# Side-chain swaps in a nanobody against an Actinomycetota peptidase M15A domain

A surface rich in glycine offers a binder few side chains to grip, and its exposed backbone must exchange water for well-placed hydrogen-bond partners. The site considered here, on a peptidase M15A C-terminal domain-containing protein from Actinomycetota, combines such loops with helices bearing both charged and hydrophobic residues. The binder is a 122-residue nanobody. All structures and binding outcomes below are computational predictions, and none has been measured.

Target sequence: MINIYPGGRDDIAKDKVDVRVLATISYLRETFGQVTVSCLISGHRLYARPGVVSAHIYGHAVDIAGLGNTSITGHQQPGGLTEAAVRDILLLPGEVMPKQVISLLGLGGPSFPLANHYDHIHIGW

Starting nanobody: QVQLVESGGGSAQPGGSLRLSCAVSGSISSIHTVGWFRQAPGKQRELVARIKRRNNIINYADSVKGRFTISRDNGWNTVYLQSNSLKPEDSAVYYCNVLTRDRTTRKWDSYWGQGTQVTVSS

Structure prediction before any mutation:
Amino acid sequence: MINIYPGGRDDIAKDKVDVRVLATISYLRETFGQVTVSCLISGHRLYARPGVVSAHIYGHAVDIAGLGNTSITGHQQPGGLTEAAVRDILLLPGEVMPKQVISLLGLGGPSFPLANHYDHIHIGW
Amino acid sequence: QVQLVESGGGSAQPGGSLRLSCAVSGSISSIHTVGWFRQAPGKQRELVARIKRRNNIINYADSVKGRFTISRDNGWNTVYLQSNSLKPEDSAVYYCNVLTRDRTTRKWDSYWGQGTQVTVSS
Repeated sequence: MINIYPGGRDDIAKDKVDVRVLATISYLRETFGQVTVSCLISGHRLYARPGVVSAHIYGHAVDIAGLGNTSITGHQQPGGLTEAAVRDILLLPGEVMPKQVISLLGLGGPSFPLANHYDHIHIGW
Repeated sequence: QVQLVESGGGSAQPGGSLRLSCAVSGSISSIHTVGWFRQAPGKQRELVARIKRRNNIINYADSVKGRFTISRDNGWNTVYLQSNSLKPEDSAVYYCNVLTRDRTTRKWDSYWGQGTQVTVSS
């Protein structure tokens, strides 16, 4: 099951979401079961930071707030759920490999920590 | 709930071998991934190897590829780390870790053992 807010379902139905984003969501669903998407395109602000347009606006990012019946909030400890998910993402083939995998963990490559990512994993291309 | 007990640590000379064991008890059917982590003094705990129960997919840290082998018994009651060609850089406390998904609530949790010391002398 993939839990997506109404705007995000609409974004997918209108073919606005990059195939790599969709493939990654499906990949996580296969491994962890239910996936909760808290952000795709609709509802996101234009800028990620001053002068930088968010990858979400281009359909090149997704925020994952939950995996299986478990919130990312409070589950970013080493050896835990979020680490397992990020490591699985970092094993994706080069054609699908994200440019950013942002959480509270810094596992190398595209994986780096930002404190305001306590409640989701941001995956961007 | 899952309980983990590591064993098999100790001292080795460079180029030597040790076999680490992780005895797993409790809700075996809830196991999703079993991993070996290690922590050297002053360093962050790092993944060494992991194995997924569903499909037996194994991943190794680059620093141990070709030297270490993770395996398990058929029942997932014991998971092993065969550590060959040991180097002084492999000296650390080694921890077993289990990521579980409860079959009823579908909640994810993780568990750690107390660790076993591996010391590779120069």

Numbering runs sequentially along each chain, without an antibody numbering scheme. In the starting model, the nanobody's CDR3 loop lies against target F32, N69, T70 and G79 to L81, while CDR2 residues R50 and K52 form salt bridges with target D88. Each trial modifies the parent sequence, meaning the best design so far, and is compared with it.

## N97K and W108D

After N97K and W108D, the nanobody is predicted to hold the target far more loosely than the parent sequence does. Both swaps lie in CDR3. N97 hydrogen-bonds to the backbone of target G79, and W108 rests against target F32, T70 and L81. The variant has no reliable docking arrangement. Burying charge at either position could be costly, but the trial cannot separate them.

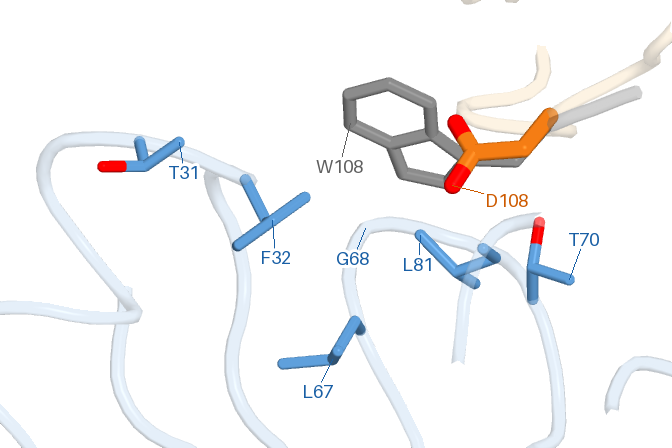
W108D overlaid on the earlier pose near target F32, T70 and L81, with the old side chain gray, the new one orange and target residues blue. Here and below, any dashes link polar atoms that lie close in one sampled model; the description keeps to bonds found in a majority of the models.

## N59R and T105N

Under N59R and T105N, predicted binding is much worse. N59, in CDR2, only grazes target L91, while T105, in CDR3, makes a backbone hydrogen bond with target N69. The variant cannot be placed with confidence, and these modest contacts do not reveal which swap is responsible.

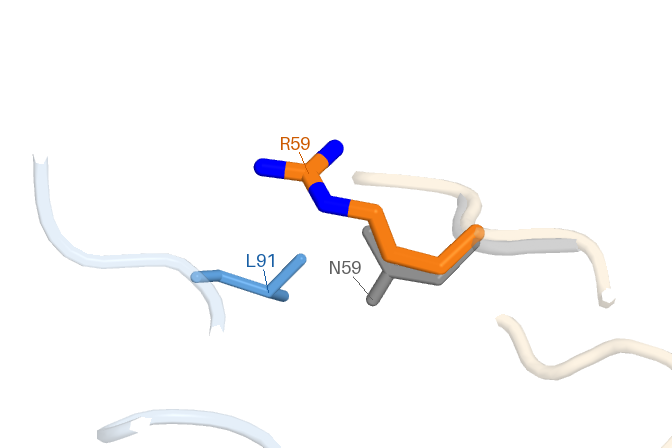
N59R overlaid on the earlier pose beside target L91.

## R101P and W108Y

Against the parent sequence, R101P with W108Y likely loses heavily on binding. R101, in CDR3, skims target F32, G33 and G68, close to the patch occupied by W108. No dependable complex emerges. Proline restricts the backbone and tyrosine reshapes the aromatic contact, so either could contribute.

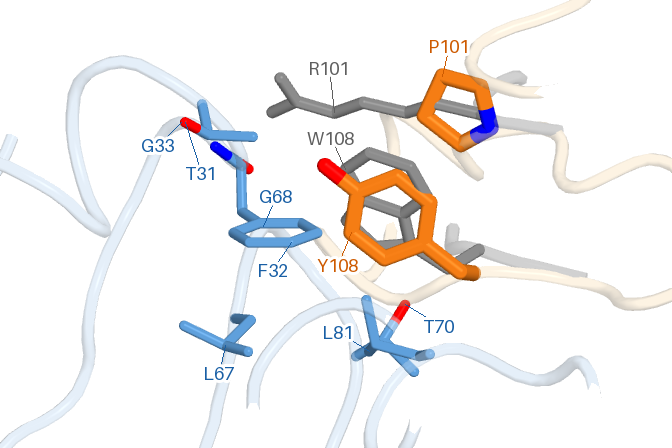
W108Y and R101P overlaid on the earlier pose near target F32, G33, G68 and L81.

## R101V and T105V

Engineered into the parent sequence, R101V and T105V greatly loosen predicted binding. The light contacts of R101 and the bond from T105 to target N69 give way to an uncertain pose. Valine matches threonine's shape but lacks its hydroxyl, which might help organize CDR3, although this trial alone cannot assign the loss.

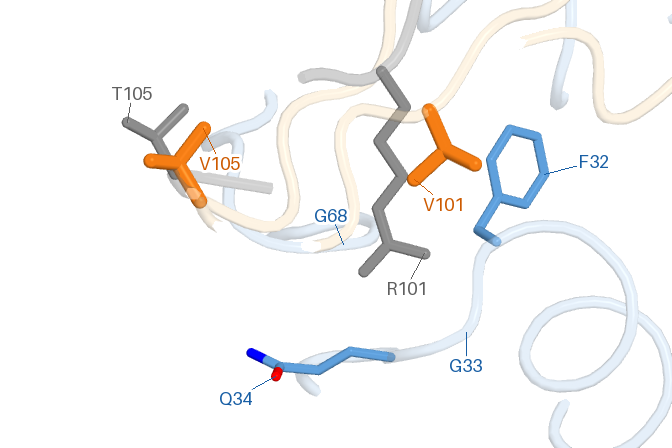
T105V and R101V near target F32, G33, Q34 and G68.

## N59Q and R101V

On the computed evidence, N59Q with R101V is a gain for binding. Q59 brushes target R87 as well as L91, V101 makes no persistent target contact, and nanobody R50 now lies against target R87. These small changes hardly explain the improvement. Since valine is tolerated at 101 here, T105V becomes the likelier cause of the previous loss. Both swaps enter the parent sequence.

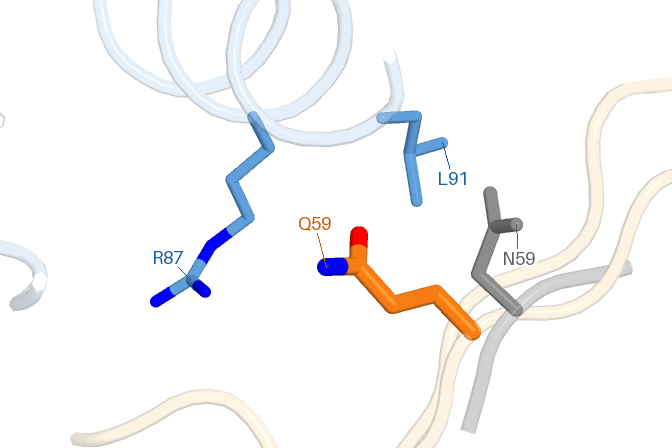
N59Q beside target R87 and L91.

## L99M and S110G

After L99M and S110G, the modelled nanobody holds the target far more loosely. In CDR3, L99 sits against target G80, and S110 lightly touches target G79 and G80. The variant finds no convincing pose. Both swaps add flexibility, which may unsettle the fit against this glycine loop.

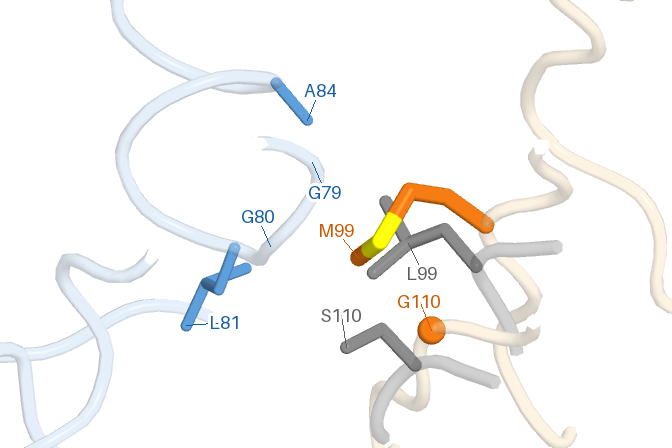
L99M and S110G near target G79, G80, L81 and A84.

## R54K and N97D

Under R54K and N97D, computed binding is worse. R54, in CDR2, hydrogen-bonds to the backbone of target E30, whereas K54 keeps no lasting contact. D97 still meets target G79 but loses the hydrogen bond, as expected if asparagine's amide is the donor, since a carboxylate cannot donate. Either missing bond could account for the decline.

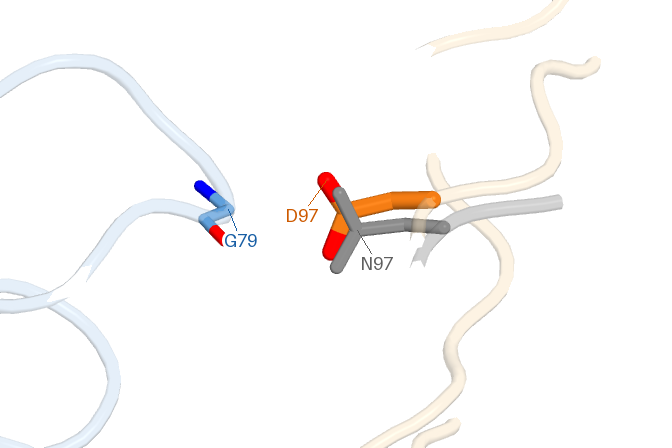
N97D beside target G79.

## S110N

Against the parent sequence, S110N likely loses by a wide margin. The larger side chain presses against target G80 and nanobody R106 gains contact with target G68, but nanobody N97 loses its hydrogen bond to target G79. Asparagine may shift the fit enough to sacrifice a directional bond for less useful packing.

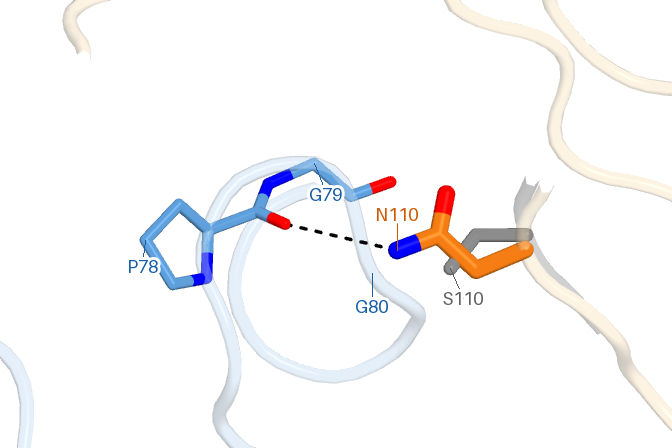
S110N beside target P78, G79 and G80.

## Q59N

Engineered into the parent sequence, the reversion Q59N tightens predicted binding. N59 again grazes only target L91, and nanobody R50 loses its packing against target R87, so the contacts do not explain the gain. The swap is kept, leaving R101V as the only difference from the start. The net improvement therefore belongs to R101V, perhaps because it removes a flexible, charged side chain that contributes little.

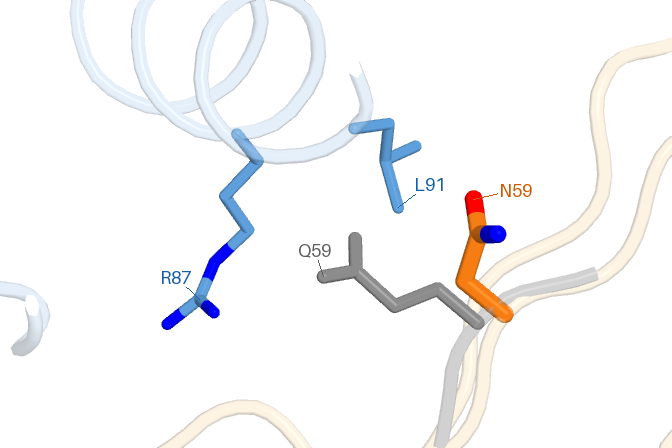
Q59N beside target R87 and L91.

## K107R and S110G

Judged by the prediction, K107R with S110G is a large loss for binding. At CDR3 position 107, arginine retains lysine's faint contacts with target N69 and T70 but not H75. G110 skims only target G79, and nanobody R106 loses a hydrogen bond to target Q34. S110G has now appeared in two poor variants, though never alone.

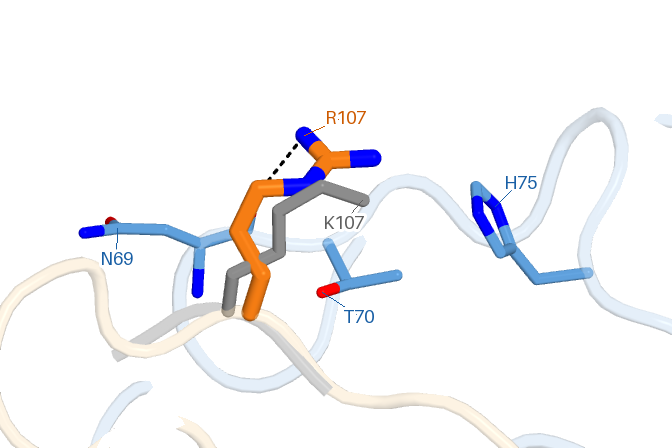
K107R near target N69, T70 and H75.

## R106P

After R106P, the nanobody is expected to hold the target much more loosely. In the parent sequence, R106 of CDR3 hydrogen-bonds to target Q34 and pairs backbone to backbone with target N69. Proline has neither arginine's polar side chain nor a backbone NH, and it constrains the loop, which plausibly explains why no trustworthy pose remains.

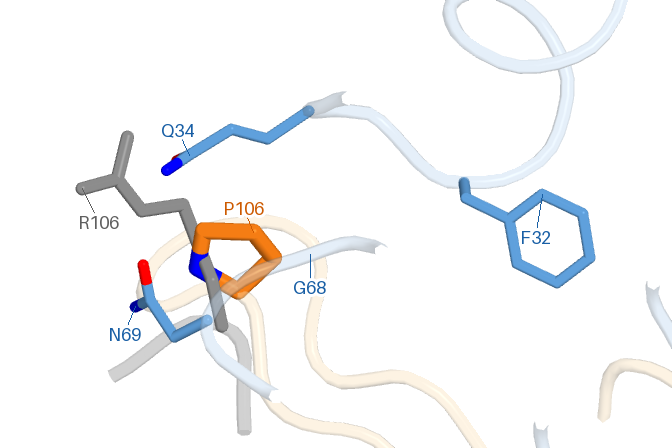
R106P near target Q34, G68 and N69.

## K107E and W108A

Under K107E and W108A, predicted binding is worse. E107 gains hydrogen bonds to target N69 and T70. A108 keeps the backbone bond to target T70 and contact with L81, but no longer reaches F32. Elsewhere, nanobody H32 settles against target T31 and F32, and nanobody R50 against target R87. The missing aromatic ring may outweigh these additions, although neither swap is tested alone.

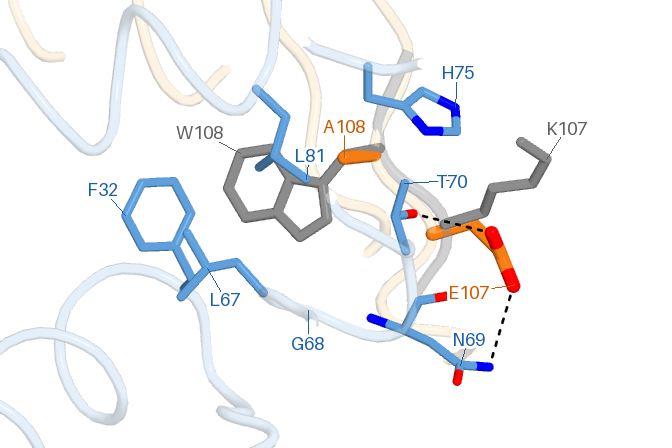
W108A and K107E near target F32, N69, T70 and L81.

## S110G

Against the parent sequence, S110G alone likely loses heavily on binding. Glycine still skims target G79 and G80 and gives up only a faint contact with Q77, too little to explain the result. Together with S110N, this suggests that the position needs a small side chain to steady the loop. S110G could also suffice to explain the earlier losses with L99M and K107R.

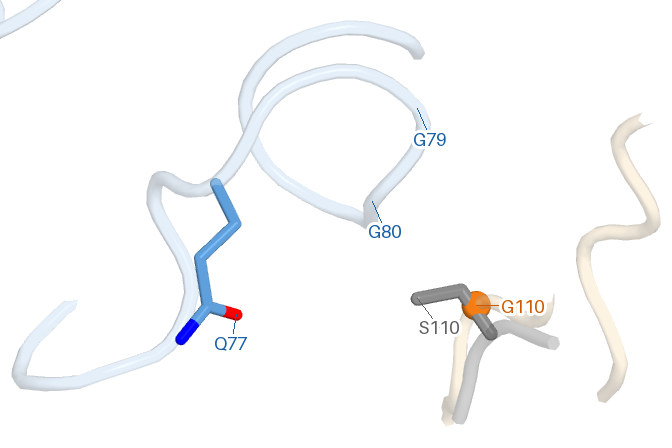
S110G near target Q77, G79 and G80.

## T33Q and W108Y

Engineered into the parent sequence, T33Q and W108Y tighten predicted binding. In CDR1, Q33 just reaches target A84, where threonine has no regular contact. Y108 preserves tryptophan's contacts, extends them to target L67 and G68, and adds a hydrogen bond to the backbone of target F32, presumably through its hydroxyl. Nanobody H32, K52 and N59 also gain packing against target F32, D88 and L91, respectively.

Both swaps are carried forward. The earlier loss with R101P and W108Y may thus reflect the proline or the absence of Q33.

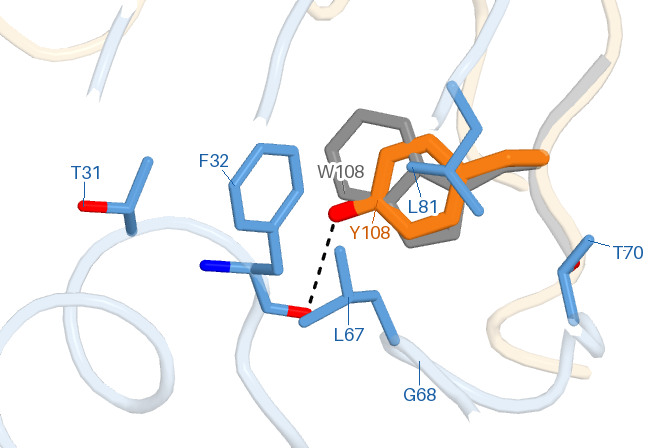
W108Y among target F32, L67, G68, T70 and L81.

## Y108W

As modelled, Y108W is a large loss for binding. Tyrosine's packing and its hydrogen bond to target F32 give way to a complex that cannot be reliably placed. Q33 therefore brings no gain without tyrosine. Because tryptophan is accommodated in earlier designs carrying T33, the preference at 108 appears to depend on the surrounding sequence.

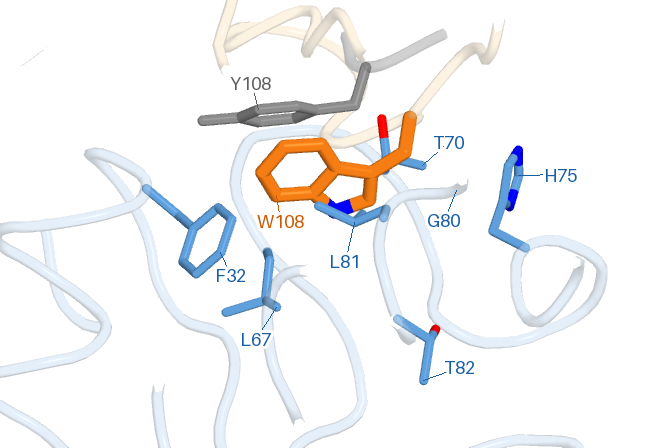
Y108W overlaid on the earlier pose near target F32, L67, T70 and L81.

## K52E

After K52E, the nanobody is predicted to hold the target about as tightly as the parent sequence does. The salt bridge to target D88 is replaced by neighboring negative charges, while nanobody R54 gains contact with target T31. That contact may compensate, or the bridge may be worth little once the cost of shedding water is paid. The parent sequence retains lysine.

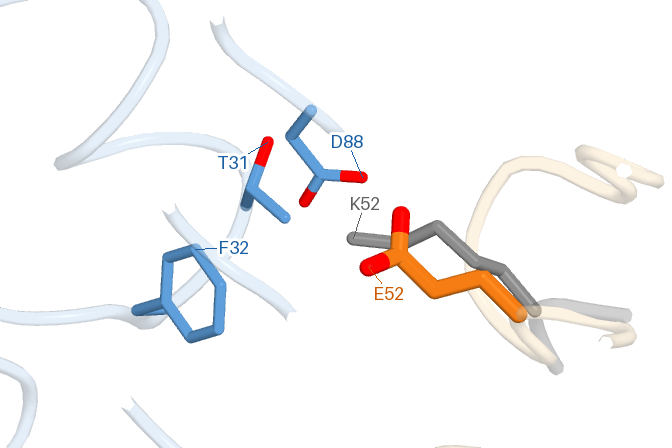
K52E near target T31, F32 and D88.

## L99Y

Under L99Y, expected binding is far worse. L99 fits against target G80 and L81, whereas the tyrosine variant has no credible pose. A long, rigid ring probably cannot be accommodated so close to the target's backbone.

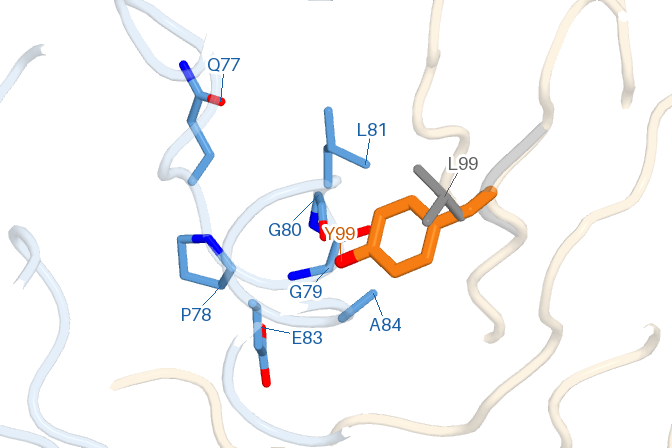
L99Y overlaid on the earlier pose near target G79, G80, L81 and A84.

## What the target asks of a binder

The best design carries T33Q, R101V and W108Y. It has a confidently modelled interface and is predicted to bind far better than the starting nanobody.

Final sequence: QVQLVESGGGSAQPGGSLRLSCAVSGSISSIHQVGWFRQAPGKQRELVARIKRRNNIINYADSVKGRFTISRDNGWNTVYLQSNSLKPEDSAVYYCNVLTVDRTTRKYDSYWGQGTQVTVSS

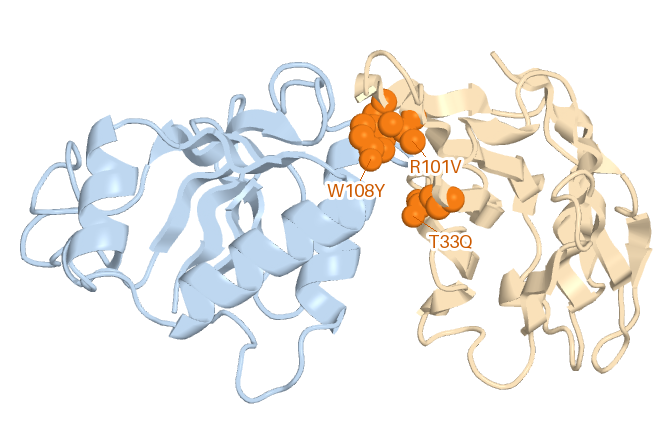
The final complex, with the target pale blue, the nanobody pale orange and side chains that differ from the start shown as orange spheres.

The predictions favor an interface built around CDR3. At 108 they prefer an aromatic ring against target F32, L67 and L81, best supplied by tyrosine, alongside Q33, with its bond to the target backbone. The target's G79 to L81 loop suits an amide at 97, leucine at 99 and serine at 110, with N97 and S110 both hydrogen-bonding to G79 in the final model. Framework residues F37 and W112 flank the same loop. Nanobody T105 and R106 supply backbone bonds to target N69, while position 101 does better with valine than arginine despite losing contact.

In CDR2, R50 and R54 pair with target D88 and E30, and asparagine is preferred to glutamine at 59, beside target L91. The charge at 52 appears dispensable. The predictions argue against proline at 106, tyrosine at 99, and glycine or asparagine at 110. Less firmly, because the swaps come in pairs, they discourage charge at 97 or 108, alanine at 108, proline at 101 and replacement of T105.